# Tuning a minibinder against a PilZ domain

Our target is a PilZ domain-containing protein from Planctomycetota, and the sequence we use may be just one domain of it. The site is a stretch of strands flanked by loops.

Target: MALFFRRKAIMISFEKRKYKRIDSNTRLELYFDDTLFKAEVINLSLSGICCKTIARYNYLPDKILNFDLFIPINNETYLIKSHGLIVRETYSAGICFLAIYYNGLINDQSKDILKRYIFA

Our 78-residue starting minibinder: EDYLDELEDYLSSETLAQIAAIAKRANLSEKEIRIFARFLLRVVKEGSEERAERYLAVLAGMSSEQVKDFLEFVEEVE

The two are predicted to dock like this:
């Protein structure tokens, strides 16, 4: 059936995932060369973030950036301050979509916050 | 697959040697090499050789395990 084609593609994606990835709509702030970009998380895992921002620039970052990630757990907001590596960026209709890798770069406390959030 | 062959059209021999060195040091599987090559090809085609070199510099500083973990993330977010 046509849904099998799409479900099979989704199942293949899940089979390739090392880390559980959840949909999330949390606040993210990205810093490029001291410039703040407000962003919104689309999904995240222990390995990295997929996010979107309406900030437009013609310069692709190619190095580690700093970020502040705001994680809500039980009506409290936890701040993760870390750095990550932008792996992919795409532009569509004035929106920039970013994939940011941070595994091995976030500290243990931040990893524990993420674990509590993802596996809650 | 053909990603490595295509990279030869875009990258200097020095950059290709750096790719091979990272792949060898990390003991990348054939599948992991394909992911690596595909990623770098996208970086070059959408950007430049200089941008690919910047990623290679970062990856050269990673442990073998972290390089593999990075490539798993690359594959996941495609």

The target's strands present L85, I86, V87, A99 and Y101, with positively charged K18 and R21 in a neighboring loop. The binder meets them with helices 3, 4 and 5.

Every structure and binding effect you will hear about is a computed prediction, and nothing is measured. Each round makes one or two swaps in the binder and compares the result with the baseline, our best design so far.

## Round 1: R51->L and E76->P

We begin with R51 in helix 4, which only grazes target L60 and D62, and E76 in helix 5, which forms salt bridges with target R17 and R21.

The variant ranks far worse. No reliable pose emerges, so we have no contacts to read. Proline removes a charge and can disrupt a helix, which makes it a suspect, but the swaps come together.

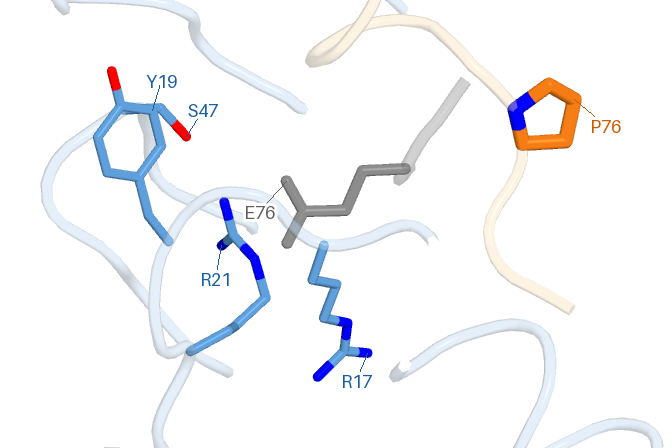
E76->P, laid onto the earlier design's pose near target R17, Y19, R21 and S47, with the old side chain gray, the new one orange and target residues blue. These views use one predicted model apiece and draw its polar contacts as dashes; the description keeps to bonds found in a majority of the models.

## Round 2: Y55->E

Y55, in helix 4, rests on target L85 and I86 and hydrogen-bonds to the I86 backbone.

With glutamate, the design ranks worse. E55 merely brushes target P61, and binder R42 stops packing on target R88. A charged side chain is probably a poor substitute for a ring on this hydrophobic strand.

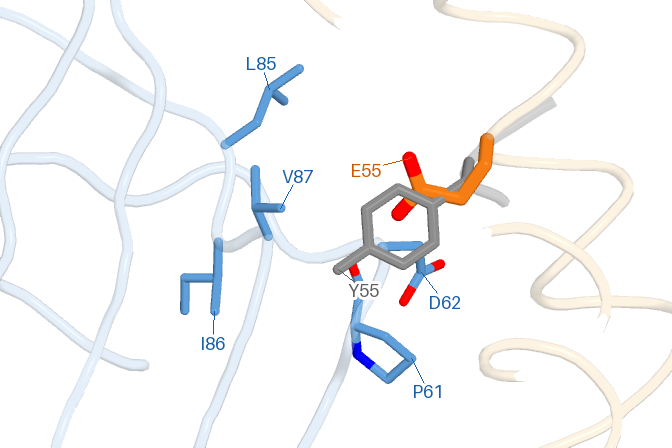
Y55->E, with target P61, D62, L85, I86 and V87.

## Round 3: V58->P and V77->N

V58, in helix 4, hardly reaches target L85. V77, in helix 5, sits against target C50 and A99 and makes a backbone hydrogen bond with R88.

This pair ranks better and becomes the baseline. P58 packs against target L85, N77 keeps only the A99 contact, and binder Y55 shifts from target L85 to K63. The compact proline ring may suit L85, though we cannot divide the credit.

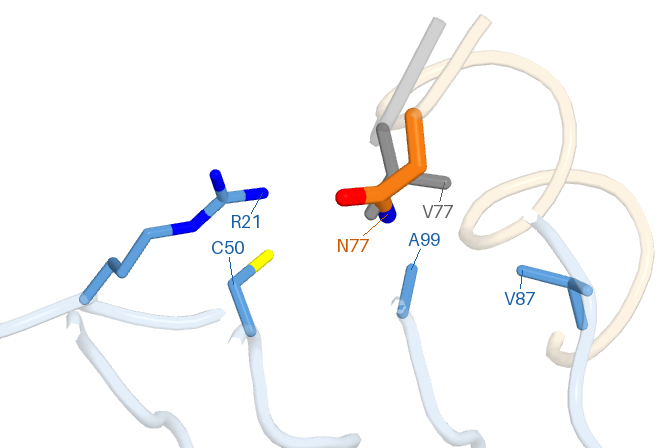
V77->N, with target R21, C50, V87 and A99.

## Round 4: E72->G

Back in helix 5, E72 forms a salt bridge with target K18.

Its replacement ranks about the same, so the baseline stays. G72 has no lasting contact with the target. The bridge looks dispensable, perhaps because binder D69 also pairs with that lysine.

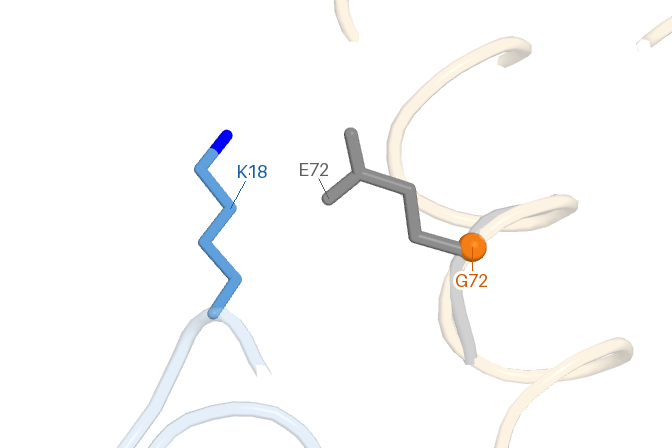
E72->G, with target K18.

## Round 5: D69->N and E76->R

D69, in helix 5, pairs with target K18, hydrogen-bonds to Y19, Y101 and N103, and packs on Y101. Binder E76 bridges to target R21.

The result ranks far worse. N69 keeps hydrogen bonds to target Y101 and N103 but loses the salt bridge, while R76 puts a positive charge beside target R21. Binder E72 loses its bridge too. Together, the swaps probably spoil the charge match with this basic loop.

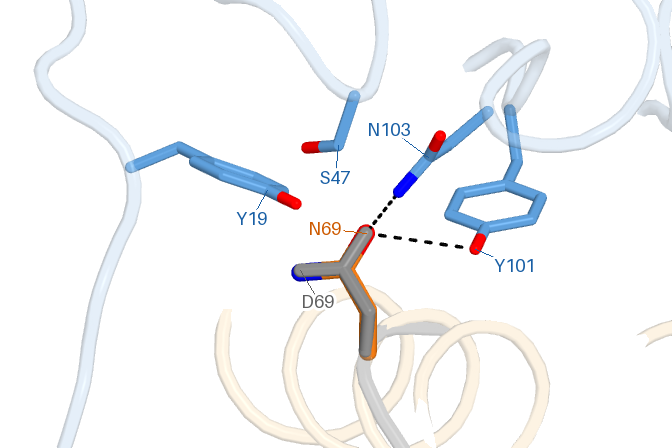
D69->N, with the old binder laid onto the new pose and target Y19, S47, Y101 and N103 drawn.

## Round 6: Y55->Q and E76->W

In this baseline, Y55 leans on target K63 and bonds to the I86 backbone, while E76 pairs with target R21.

Again the variant ranks far worse. Q55 preserves the backbone bond but leaves target K63, and W76 lies against target R17 with no salt bridge. Either the missing ring at 55 or the missing charge at 76 could be responsible.

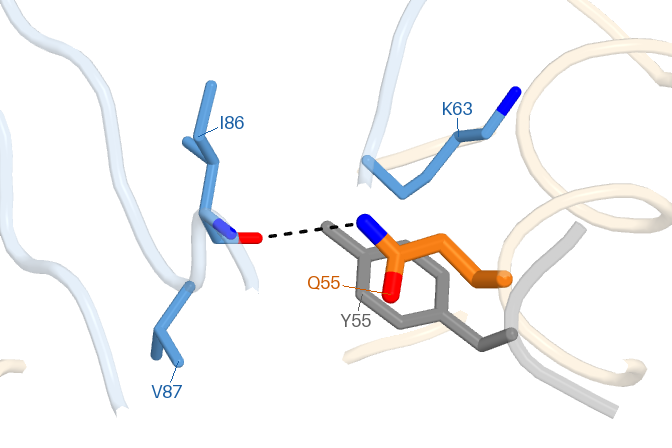
Y55->Q, with target K63, I86 and V87.

## Round 7: D69->E

Here we lengthen D69 by one carbon and keep its charge. Its partners are target K18, Y19, Y101 and N103.

That alone ranks far worse. E69 still reaches target K18, Y19 and N103, but it loses Y101, and binder Q66 loses its bond to the target N103 backbone. So charge is not enough: this polar cluster seems to need aspartate's short reach.

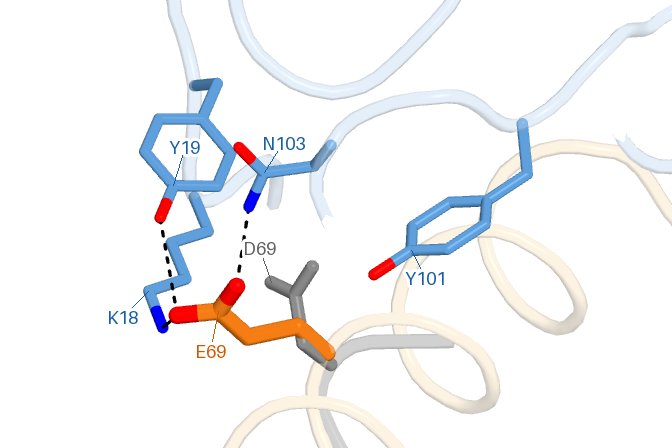
D69->E, with target K18, Y19, Y101 and N103.

## Round 8: R42->K and F73->L

R42, in helix 3, bonds to the backbone of target V87 and lies against R88 despite their like charges. F73, in helix 5, nestles among target S47, G48, V87, A99, I100 and Y101.

These swaps rank far worse, and the binder cannot be placed with confidence. Lysine offers fewer hydrogen-bonding options and leucine less surface, so either might unsettle the pose.

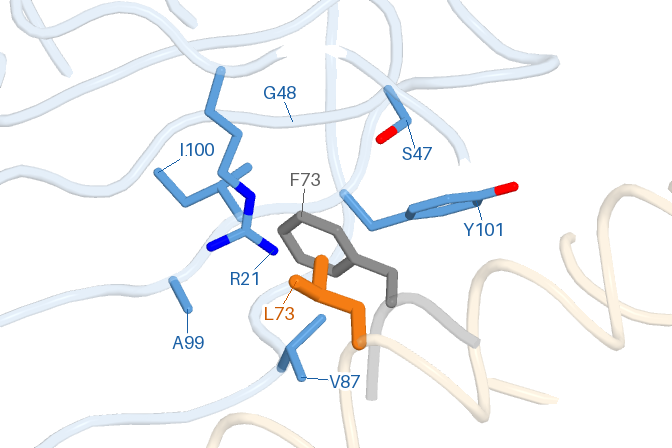
F73->L, with target R21, S47, G48, V87, A99, I100 and Y101.

## Round 9: Y55->W and F70->W

Now we enlarge two rings. Y55 touches target K63 and the I86 backbone, and F70, in helix 5, covers target L85, V87 and Y101.

The ranking barely moves, and we keep the baseline. W55 spreads over target K63, L85, I86 and V87, while W70 and binder P58 both lose L85. Larger aromatics appear to fit, perhaps with gains and losses cancelling.

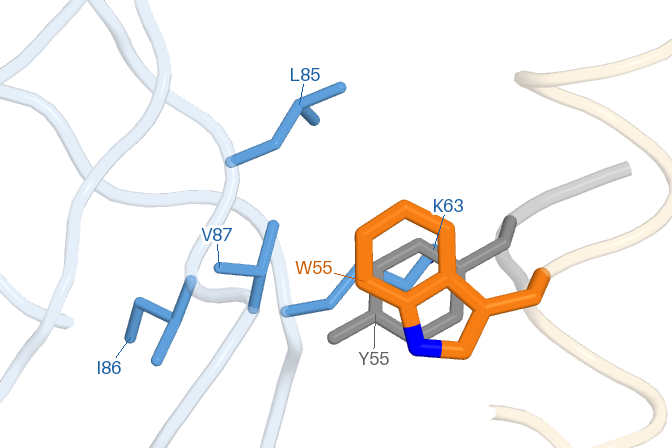
Y55->W, with target K63, L85, I86 and V87.

## Round 10: E46->N and D69->Q

Two acids become amides. E46, in helix 3, bridges to target R88, and D69 ties together target K18, Y19, Y101 and N103.

The design ranks far worse. N46 makes no stable contact, and Q69 holds target Y19 and N103 while losing K18 and Y101. Extra length at 69 is a likely problem, as with glutamate, though the swap at 46 may contribute.

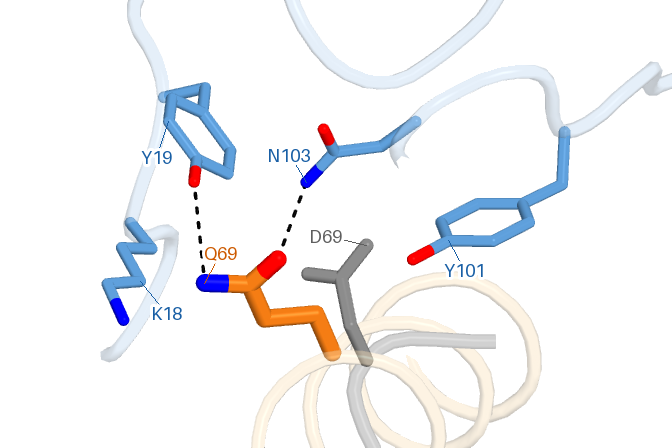
D69->Q, with target K18, Y19, Y101 and N103.

## Round 11: F70->L and F73->A

Both phenylalanines cover target V87 and Y101. F70 also reaches target L85, and F73 reaches S47, G48, A99 and I100.

Shrinking them gives a design that ranks far worse. L70 loses target V87, A73 retains only Y101, and binder R42 loses its bond to the V87 backbone. The likely cost is an underfilled hydrophobic center.

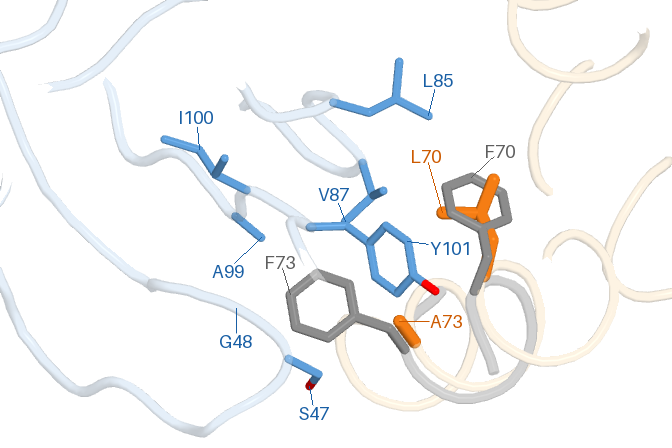
F73->A and F70->L, with target S47, G48, L85, V87, A99, I100 and Y101.

## Round 12: Q66->L and F73->L

Q66, in helix 5, hydrogen-bonds to target Y101 and the N103 backbone. F73 fills the patch between target G48, V87 and Y101.

This combination also ranks far worse. L66 packs on target N103 and makes a backbone bond with Y101, while L73 touches only target V87 and Y101. Binder D69 loses its bonds to target Y101 and N103. Leucine may underfill the patch, although F73 has never changed alone.

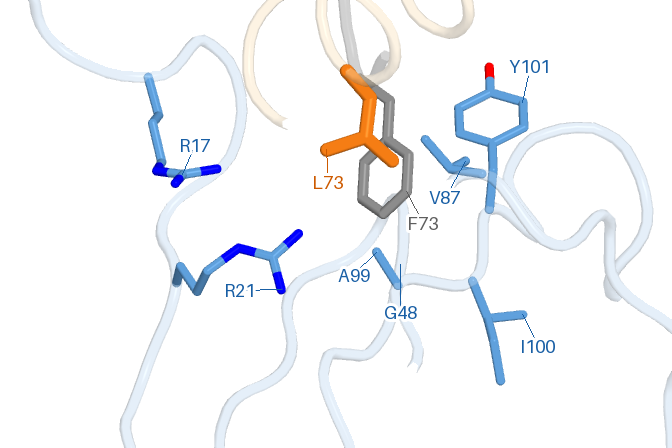
F73->L, with target R17, R21, G48, V87, A99, I100 and Y101.

## Round 13: P58->A

We return to P58, which sits against target L85.

Alanine ranks worse. It still touches target L85, so the local contacts explain little, though binder R42 stops packing on target R88. Proline may help by shaping the backbone of helix 4.

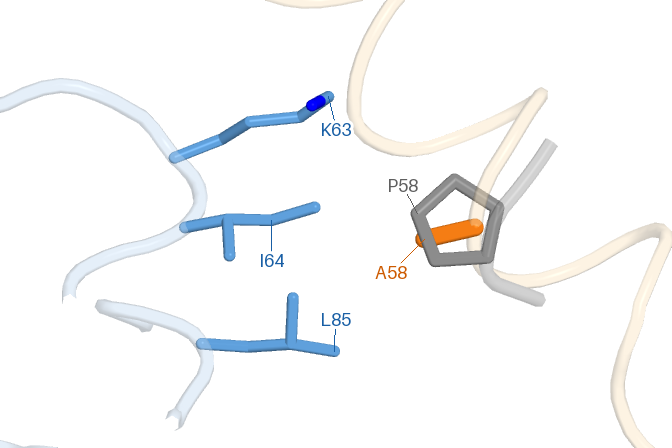
P58->A, with target K63, I64 and L85.

## Round 14: R51->Q and Q66->D

In the current baseline, R51 forms a salt bridge with target E89, and Q66 bonds to target Y101 and the N103 backbone.

The variant ranks better, and we carry both swaps forward. Q51 lies against target K63, while D66 makes a backbone bond with target Y101 and packs on G104. Binder M62 settles onto target Y101 and L105, though D69 lets go of target Y19. A more negative binder may suit this basic site, but neither swap is tested alone.

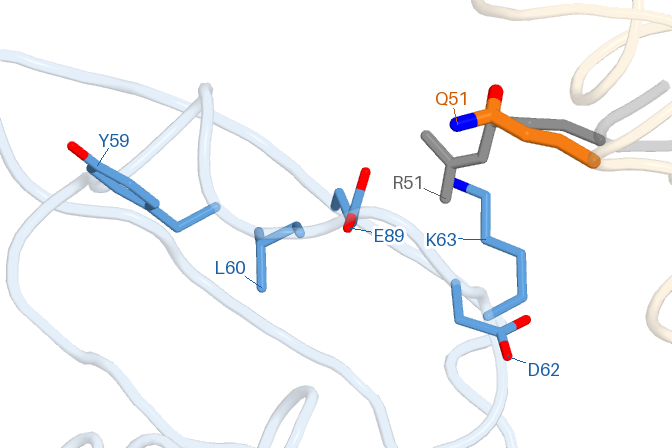
R51->Q, with target Y59, L60, D62, K63 and E89.

## Round 15: E46->R

Next is a charge reversal at E46, which by now only skims target R88.

It ranks about the same and is not kept. R46 lightly touches target Y59 and E89. This position seems too peripheral for its charge to matter much.

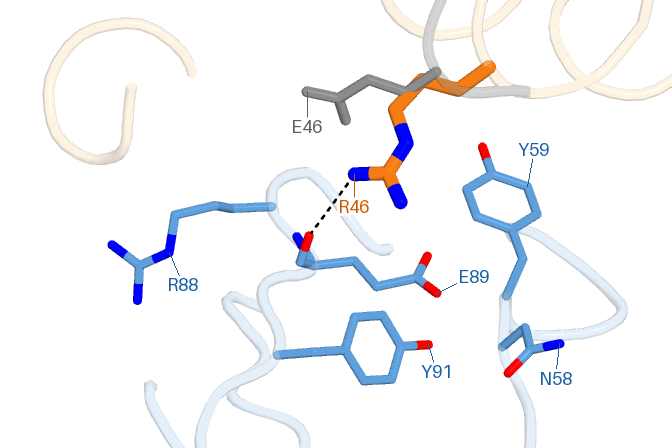
E46->R, with target N58, Y59, R88, E89 and Y91.

## Round 16: G47->S

Next door in helix 3, G47 has no persistent contact with the target.

Serine ranks better, giving us a new baseline. Binder S47 hydrogen-bonds to target K63, binder Q51 gains a bond to that lysine's backbone, and binder R54 packs on target I64. The small hydroxyl plausibly helps secure this edge of the interface.

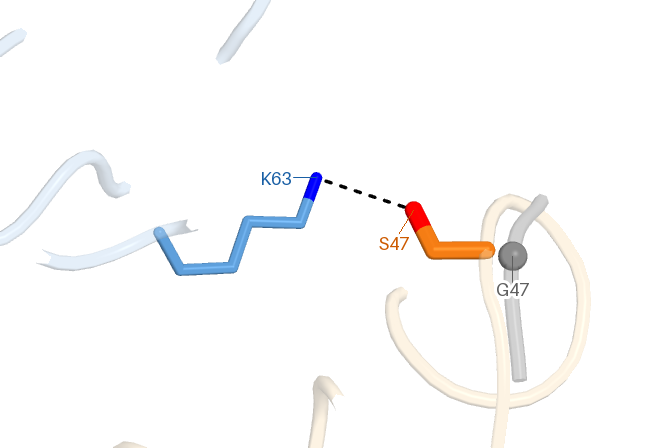
G47->S, with target K63.

## Round 17: F39->I and Y55->Q

F39, in helix 3, rests on target V87. Y55 now lies against target K63 and L85 and still bonds to the I86 backbone.

Without these rings, the design ranks far worse and has no dependable pose. That fits a preference for an aromatic at 55, but leaves the role of F39 unresolved.

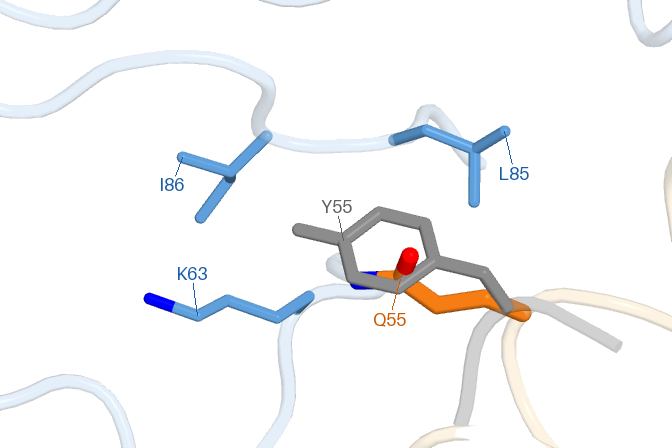
Y55->Q, with target K63, L85 and I86.

## Round 18: V43->L and E72->D

V43, in helix 3, just grazes target K63, and E72 bridges to target K18.

The pair ranks worse. L43 makes no regular contact, and D72 scarcely reaches target K18. Binder S47 loses target K63, and binder R54 loses target I64. Since glycine is tolerated at 72 in round 4, we might suspect that leucine disturbs the K63 edge, but that is an inference.

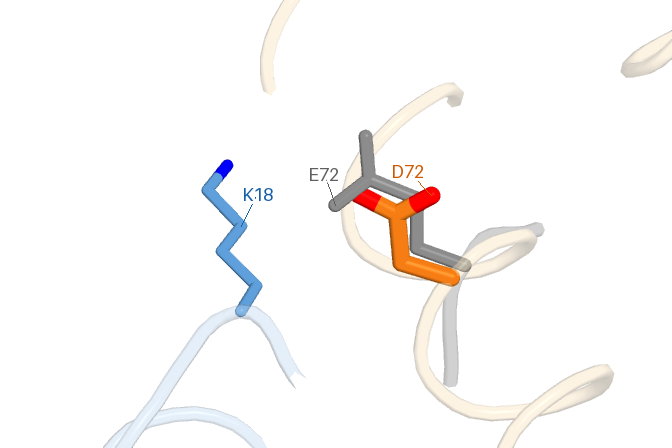
E72->D, with target K18.

## What this target wants

Our best design comes from round 16 and carries G47->S, R51->Q, V58->P, Q66->D and V77->N. It ranks far better than the start, with a confidently predicted interface.

Its sequence: EDYLDELEDYLSSETLAQIAAIAKRANLSEKEIRIFARFLLRVVKESSEEQAERYLAPLAGMSSEDVKDFLEFVEENE

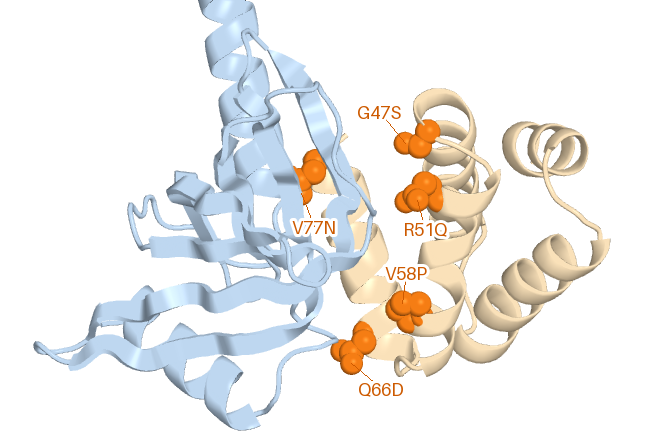
The final complex, with the target pale blue, the binder pale orange and side chains that differ from the start as orange spheres.

The predictions favor aromatic cover over the target's strands: binder F70 and F73 on target V87 and Y101, and a large ring at binder 55 beside target L85 and I86. Binder F39 and R42 also meet target V87, although, like F70 and F73, they are tested only in pairs.

At the basic loop, the predictions favor aspartate specifically at binder 69 and, less certainly, glutamate at 76, facing target R21. Around target K63, they favor neutral polar groups: serine at binder 47 and glutamine at 51, the latter arriving together with D66. Proline is preferred over alanine at binder 58, while 46 and 72 each tolerate a drastic swap.

What to avoid, on these predictions, is shrinking the aromatic center, putting a non-aromatic polar side chain at binder 55, lengthening 69, or stripping negative charge from 69 and 76.